A phenylalanine sits beside a second phenylalanine on a helix of glutamyl-tRNA synthetase from Bacillales, the target of the nanobody followed here. Every structure and effect described is a computational prediction, judged at the interface, and none is a measurement.

The target: MGTQINCALSKEMSYAGEIVPLSEMFFKEMPALGEEEQQVINGEQVPELMTHLFSKLEALEPFEAAEIKKTIKEVQKETGIKGKQLFMPIRVAVTGQMHGPELPNTIEVLGKEKVLNRLKQYK

The starting nanobody: QVQLVESGGGLVQAGGSLRLSCAASGSISDQSIMGWYRQAPGKQRELVAAINSDGRTEYADSVKGRFTISRDNAKNTVYLQMNSLKPGDTAVYYCNLKQFTPYSASSYWGQGTQVTVSS

Predicted starting complex, target first:
Amino acid sequence: MGTQINCALSKEMSYAGEIVPLSEMFFKEMPALGEEEQQVINGEQVPELMTHLFSKLEALEPFEAAEIKKTIKEVQKETGIKGKQLFMPIRVAVTGQMHGPELPNTIEVLGKEKVLNRLKQYK
Amino acid sequence: QVQLVESGGGLVQAGGSLRLSCAASGSISDQSIMGWYRQAPGKQRELVAAINSDGRTEYADSVKGRFTISRDNAKNTVYLQMNSLKPGDTAVYYCNLKQFTPYSASSYWGQGTQVTVSS
């Protein structure tokens, strides 16, 4: 536990020089994106990815991790975007971070309204 | 592994006040966020107010200036002081606790308490 926490905090601190408490991913004012996060979210595939994901999540009921995971897989199949090119932009858009808990669970816990508001700027 | 016990709901006339309480027990992270959501019939559940252990808060625009969230970390208890209540505040109010760790994200919900504001 302590070793993993120290490693995670070290990586989060390594370039930006700041530690962002994990609870910050919930509150409305996200920390500014660092250089790596900006490069991820500026990928050429991102507008297509976000347009498909936003539309599917907006219509999703129930808004639960299992259904969100299926939705992300559907976006992968429909766009051909996969791997880090799929998951990292989503994580950065919804959390402002390159690392964190399982993405479908994170999206469920943040809630539909917050997630959609964060995604729409990258469509 | 986390249980939430709500109290303080009820029937109140417009312009009145209520105070909701929610006590959490179990394994509570110091990075936890506690708060209140509400759901009126035929509507989606919406955030009312949230607070973390450091006292940072968020409020829905519809309740700003009328509701105040506070938290007692020693008791793992969150309070919602609801003043100047309107019929539109009528809903089931749910206590919520969210926990983020480097490895997990989890959310726990209370059973809900009815708040009814009569005109």
């Amino acid at each position: 536990m302590g070793t993993q926490i120290n490693c995670a905090l070290s990586k989060e601190m390594s370039y930006a020089g700041e530690i962002v408490p994990l609870s910050e991913m919930f509150f409305k004012e996200m920390p500014a994106l660092g250089e790596e996060e900006q490069q991820v979210i500026n990928g050429e595939q991102v507008p297509e990815l976000m347009t498909h994901l936003f539309s599917k999540l907006e219509a999703l009921e129930p808004f639960e991790a299992a259904e969100i995971k299926k939705t992300i897989k559907e976006v992968q199949k429909e766009t051909g975007i996969k791997g880090k090119q799929l998951f990292m932009p989503i994580r950065v858009a919804v959390t402002g971070q390159m690392h964190g808990p399982e993405l479908p669970n994170t999206i469920e816990v943040l809630g539909k309204e917050k997630v959609l508001n964060r995604l729409k700027q990258y469509k | 592994q986390v249980q939430l016990v709500e109290s303080g709901g009820g029937l109140v006339q417009a312009g009145g006040s209520l105070r909701l309480s929610c006590a959490a027990s179990g394994s509570i992270s110091d990075q936890s966020i506690m708060g209140w959501y509400r759901q009126a019939p035929g509507k989606q559940r919406e955030l009312v107010a949230a607070i973390n252990s450091d006292g940072r808060t968020e409020y829905a625009d519809s309740v700003k200036g009328r509701f105040t969230i506070s938290r007692d970390n020693a008791k793992n208890t969150v309070y919602l002081q609801m003043n100047s209540l309107k019929p539109g505040d009528t809903a089931v109010y749910y206590c919520n606790l969210k926990q983020f760790t480097p490895y997990s994200a989890s959310s726990y919900w209370g059973q809900g308490t009815q708040v009814t504001v009569s005109s």

Residues are numbered sequentially along each chain, not by an antibody scheme. The aromatic pair is the target's Phe26 and Phe27, and the site extends to another helix bearing Asn105 and Val109. Each mutant is compared with the incumbent, the best design so far, which at first is the starting nanobody.

Is predicted binding enhanced by tyrosine in place of Lys98 and histidine in place of Phe100, both in the binder's CDR3? No, it is greatly diminished. In the incumbent, Lys98 lies against target Phe26 and Val109, and Phe100 against Leu22, Met25 and Val109. The mutant cannot be placed reliably. A more polar ring may suit that greasy patch poorly, but either substitution could be responsible.

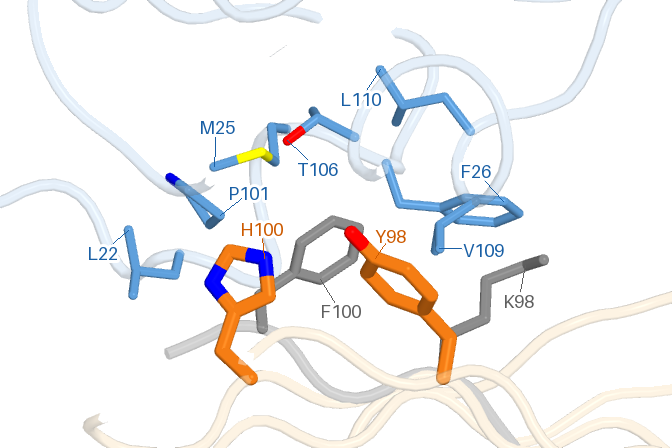
Tyr98 and His100, laid onto the earlier pose near target Leu22, Met25, Phe26 and Val109, with old side chains gray, new ones orange and target residues blue. Only one of the repeated predictions is pictured each time, with dashes for its possible hydrogen bonds; only those that persist from model to model count as bonds in the text.

Would alanine in place of Ile33, in CDR1, disrupt binding? Yes, the prediction is weaker. Isoleucine spans target Ser23, Phe26 and Phe27, whereas alanine reaches only Phe26, and the binder's Ala50 loses its own contact with that ring. A lone methyl group seems too small to cover the aromatic pair.

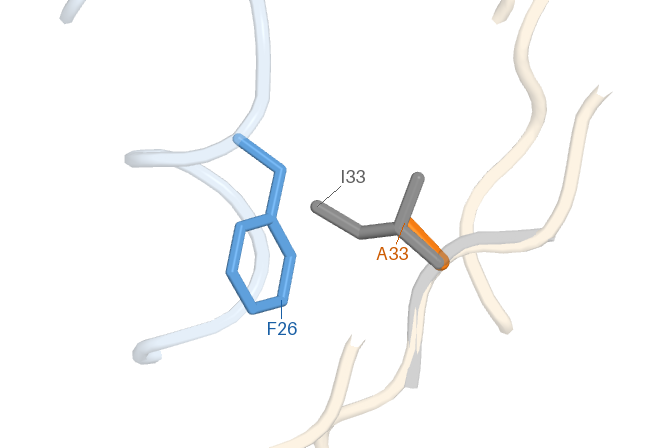
Alanine in place of Ile33 beside target Phe26, with the old binder laid onto the new pose.

Will tryptophan in place of Lys98 let the binder engage more strongly? No, less strongly, as modelled. Tryptophan keeps target Val109 and adds Asn105 and Glu108, but gives up Phe26, and the nanobody shifts. The broad ring may not fit where the slender lysine does, so new contacts need not mean a better interface.

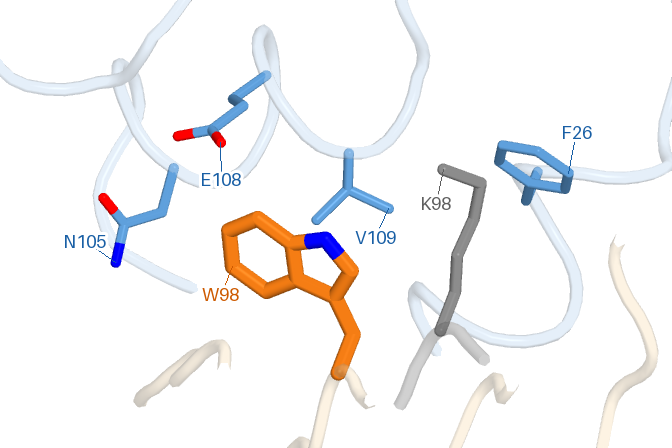
Tryptophan in place of Lys98, with target Phe26, Asn105, Glu108 and Val109.

Is a mutant with phenylalanine in place of Ile51, in CDR2, expected to bind better or worse? Neither, it is about the same. Isoleucine only grazes target Phe27, and phenylalanine finds no lasting contact, so there is probably little to gain or lose. Ile51 stays.

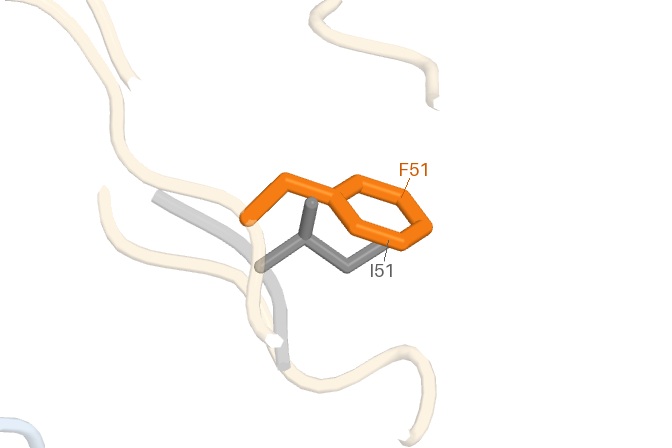
Phenylalanine in place of Ile51, with no target residue near enough to draw.

Is it favourable to put isoleucine in place of Lys98 and leucine in place of Pro102 in CDR3? The computed effect is neutral, and neither is kept. Isoleucine preserves the contacts with target Phe26 and Val109, while leucine only brushes Leu22, on which proline rests. This suggests that position 98 can serve through its hydrocarbon alone, although the two effects could offset each other.

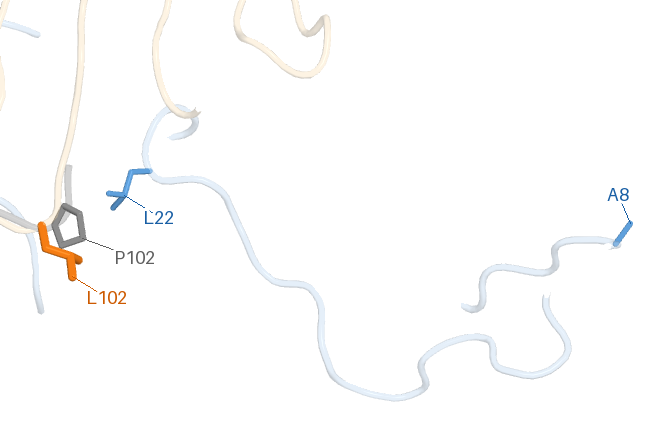
Leucine in place of Pro102, with target Ala8 and Leu22.

Does the binder improve with leucine in place of Glu58, in CDR2, and glycine in place of Lys98? No, predicted binding is far worse. Glu58 ordinarily touches target Phe27 and forms a salt bridge with Lys114, and the mutant has no dependable pose. Glycine removes the side chain that meets target Phe26 and Val109 and may loosen the loop, though its share of the loss is unknown.

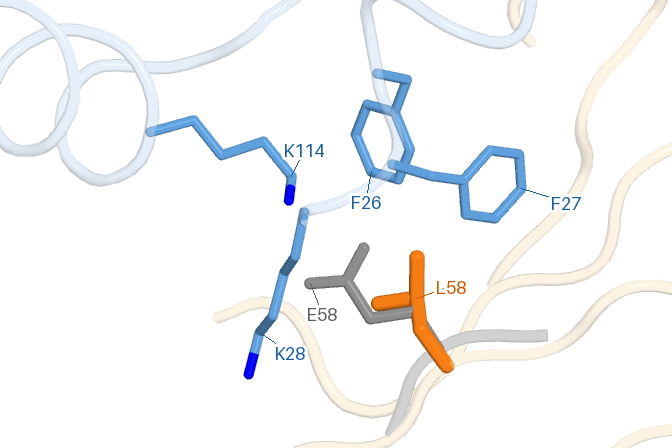
Leucine in place of Glu58, laid onto the earlier pose near target Phe27 and Lys114.

Is binding enhanced by glutamate in place of Ile33 and tryptophan in place of CDR3's Ala105? No, it is predicted to fall sharply. No clear arrangement emerges, so the old contacts are the only guide. Glutamate would bring a charge against the target's phenylalanines, and tryptophan would need room where alanine nestles among target Pro101, Asn105 and Val109.

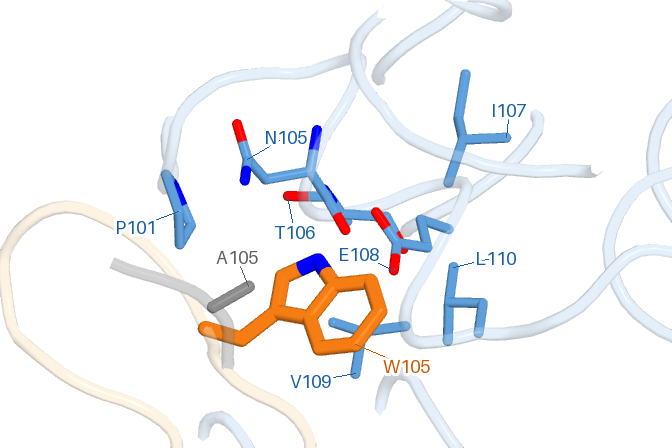
Tryptophan in place of Ala105, laid onto the earlier pose near target Pro101, Asn105 and Val109.

Would phenylalanine in place of Ile33, with asparagine in place of CDR3's Tyr103, disrupt binding? Yes, modelled binding suffers. The mutant's placement is uncertain. Tyr103 only skims target Pro101, whereas Ile33 sits against both phenylalanines, so crowding by a third ring is plausible. The change at 103 may also contribute.

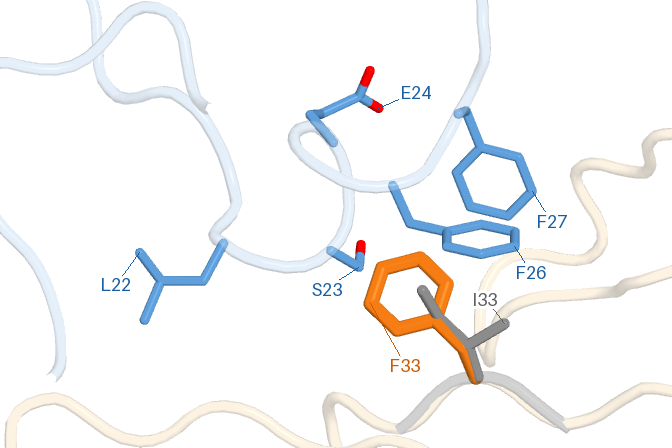
Phenylalanine in place of Ile33, laid onto the earlier pose near target Ser23, Phe26 and Phe27.

Will leucine in place of Ala50, in CDR2, and phenylalanine in place of Lys98 give the binder a stronger hold? No, a weaker one is predicted. Both original residues touch target Phe26, and the mutant settles into no convincing position. Enlarging two neighbours of one ring may overfill the space, however suitable their hydrophobic chemistry looks.

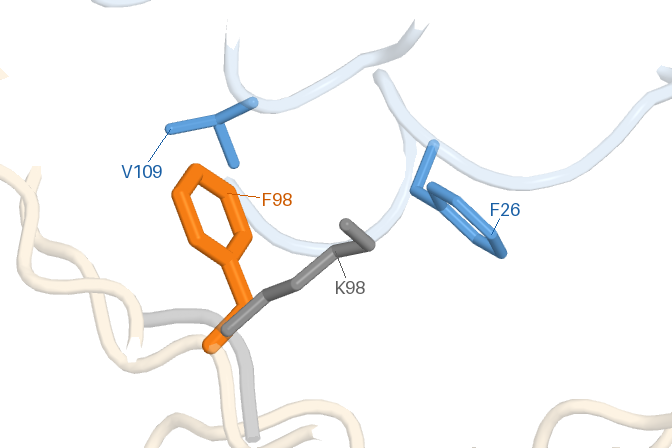
Phenylalanine in place of Lys98, laid onto the earlier pose near target Phe26 and Val109.

Does the binder fare better or worse with asparagine in place of Ile33 and phenylalanine in place of Pro102? Much worse, with a large drop in computed binding. Its new contacts cannot be read with confidence. Asparagine offers a polar amide to the target's aromatic pair, while losing proline removes a backbone constraint beside target Leu22. Either could be costly.

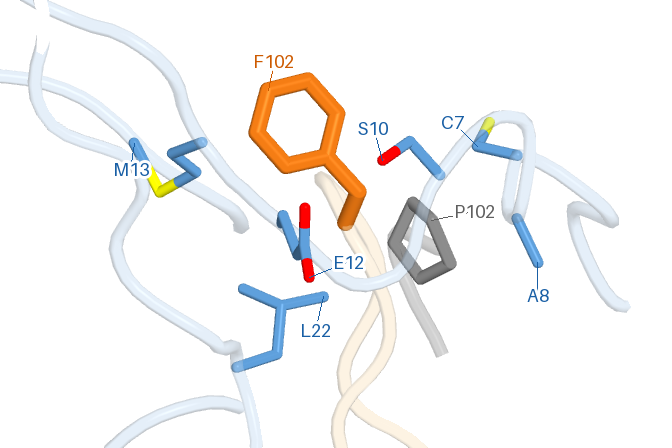
Phenylalanine in place of Pro102, with target residues including Ala8, Met13 and Leu22.

Is phenylalanine in place of Asn52, in CDR2, a favourable change? No, it is predicted to be unfavourable. Asparagine rests on target Phe27, and the new ring reaches Leu22 and Ser23 as well. But the binder moves: its Ala50 leaves target Phe26, and its Arg56 trades a salt bridge with Glu24 for a hydrogen bond to Ser23. The extra bulk seems to unsettle the surrounding fit.

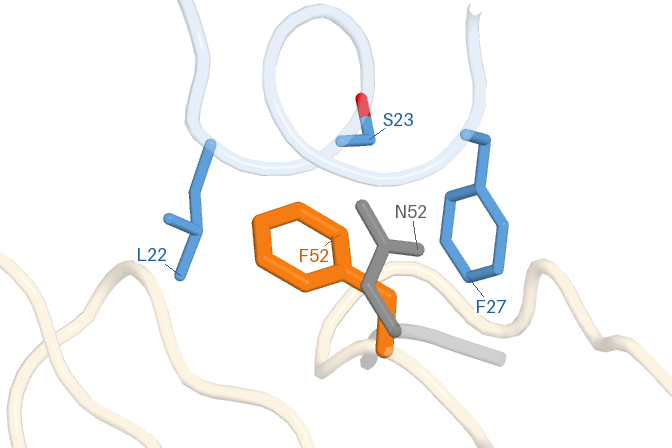
Phenylalanine in place of Asn52, with target Leu22, Ser23 and Phe27.

Does glutamate in place of Ile33, together with histidine in place of Asn52, improve the binder? No, it makes expected binding far worse. Both original side chains meet target Phe27, and no trustworthy pose remains without them. Burying a carboxylate against aromatic rings is generally costly, which fits both mutants carrying Glu33, though neither tests it alone.

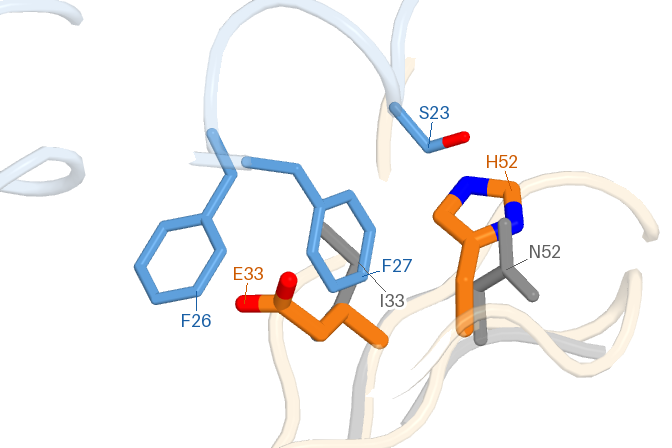
Glu33 and His52, laid onto the earlier pose near target Ser23, Phe26 and Phe27.

Is binding enhanced by valine in place of the binder's Ala105? No, the prediction is essentially unaltered. Valine retains target Pro101, Asn105 and Val109 and also reaches Thr106. There appears to be room for a small branched side chain but no clear reward, and the starting design remains the incumbent.

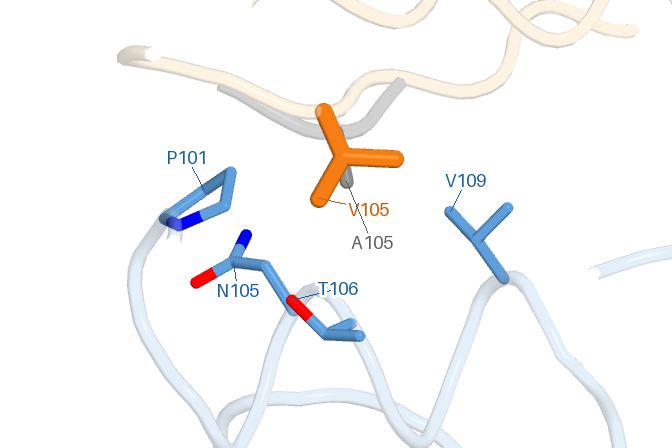
Valine in place of Ala105, with target Pro101, Asn105, Thr106 and Val109.

Would arginine in place of the binder's Tyr103 disrupt binding? No, it enhances predicted binding, and this mutant becomes the incumbent. Arginine, like tyrosine, makes only glancing contact with target Pro101. Elsewhere, binder Phe100 exchanges target Met25 for Ser23, and binder Arg56 loses its salt bridge to Glu24. These contacts do not explain the gain.

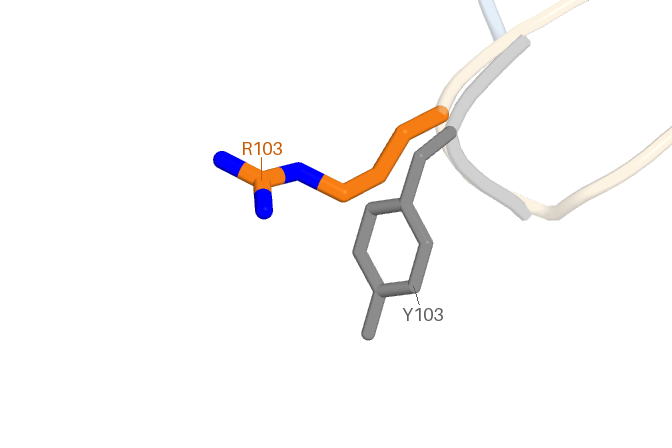
Arginine in place of Tyr103, with the old binder laid onto the new pose and no target residue near enough to draw.

Will leucine in place of Ala50 and asparagine in place of CDR3's Ser104 let this incumbent engage more strongly? No, less strongly in the prediction. Leucine touches target Phe26 and Phe27, as alanine now does, and position 104 stays at the fringe. Binder Gln31 gains a backbone hydrogen bond with target Ser23, but binder Lys98 loses a hydrogen bond to the Val109 backbone, and Glu58 its salt bridge to Lys114. Leucine may nudge its neighbours out of place, though its effect is not isolated.

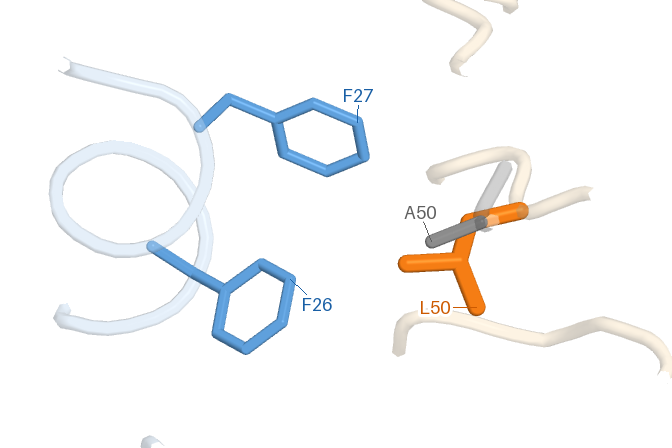
Leucine in place of Ala50, with target Phe26 and Phe27.

Is binding better or worse with glutamine in place of the binder's Glu58? Neither, it is modelled as about the same. Glutamine still lies against target Phe27 but cannot form the salt bridge with Lys114. That charge pair therefore seems to add little, as is common near solvent. The incumbent keeps its glutamate.

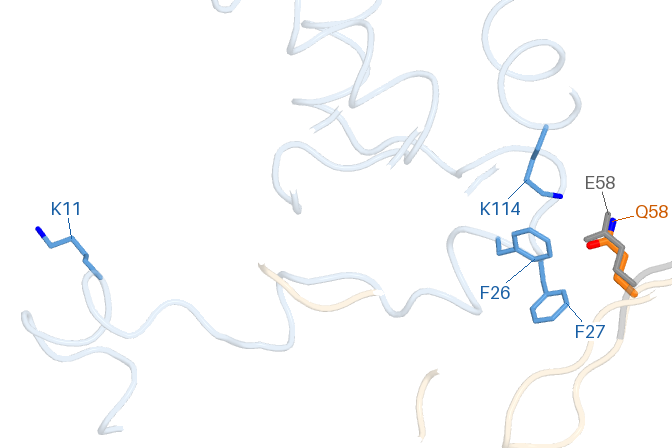
Glutamine in place of Glu58, with target Phe26, Phe27 and Lys114.

Is it favourable to put arginine in place of Pro102 and asparagine in place of Ser107, both in CDR3? Yes, predicted binding improves, and both are carried forward. Serine hardly reaches target Glu108 and Val109, whereas the longer asparagine lies against both and hydrogen bonds to Glu108. Arg102 only brushes target Ile19 and Pro101. Elsewhere, binder Asn52 gains a hydrogen bond to target Ser23, Ile33 moves from Ser23 to Leu22, and Phe100 regains Met25 while leaving Ser23 and Val109. Asn107 offers the more visible explanation, but the credit belongs to the pair.

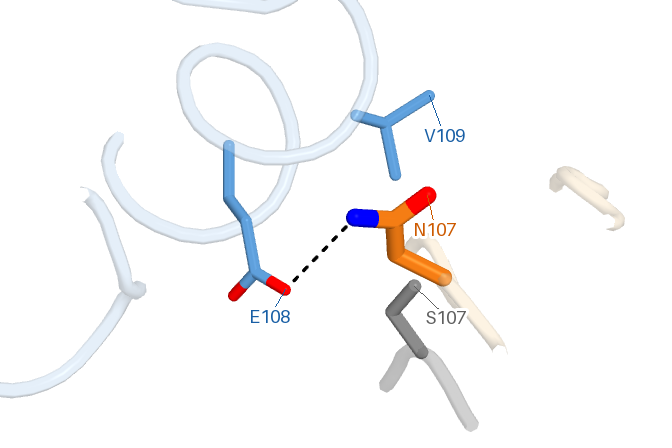
Asparagine in place of Ser107, with target Glu108 and Val109.

This mutant, carrying Arg102, Arg103 and Asn107, is the best design overall. It is predicted to bind far better than the starting nanobody, with moderate confidence in the modelled interface.

Its sequence: QVQLVESGGGLVQAGGSLRLSCAASGSISDQSIMGWYRQAPGKQRELVAAINSDGRTEYADSVKGRFTISRDNAKNTVYLQMNSLKPGDTAVYYCNLKQFTRRSASNYWGQGTQVTVSS

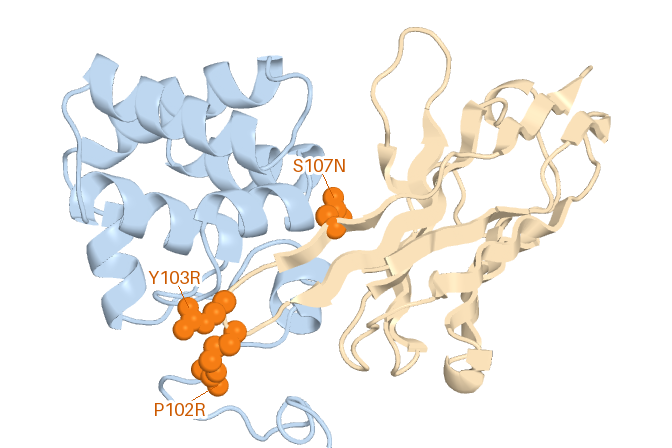
The whole final complex, with the target pale blue, the binder pale orange and side chains that differ from the start as orange spheres.

The predictions favour a binder that covers the target's Phe26 and Phe27 with closely fitting side chains of modest size. That means a branched hydrophobic isoleucine at binder position 33, a small alanine at 50 and a compact asparagine at 52 that can hydrogen bond to target Ser23. At binder position 58, glutamate and glutamine serve about equally.

In CDR3, they favour an aliphatic stretch at 98 that bridges target Phe26 and Val109, and alanine or valine at 105. The best design also keeps Phe100 against target Leu22 and Met25. Arginine helps at 103 for reasons the contacts leave open, as does Arg102 together with an Asn107 that reaches target Glu108.

The changes to avoid are shrinking position 33 and placing large rings at 52 or 98. On the less certain evidence of paired substitutions, the same goes for polar or aromatic residues at 33, glycine at 98, histidine at 100, leucine at 50 and tryptophan at 105. Against this target, the predicted gains come from preserving the central fit and adjusting polar residues at its edge.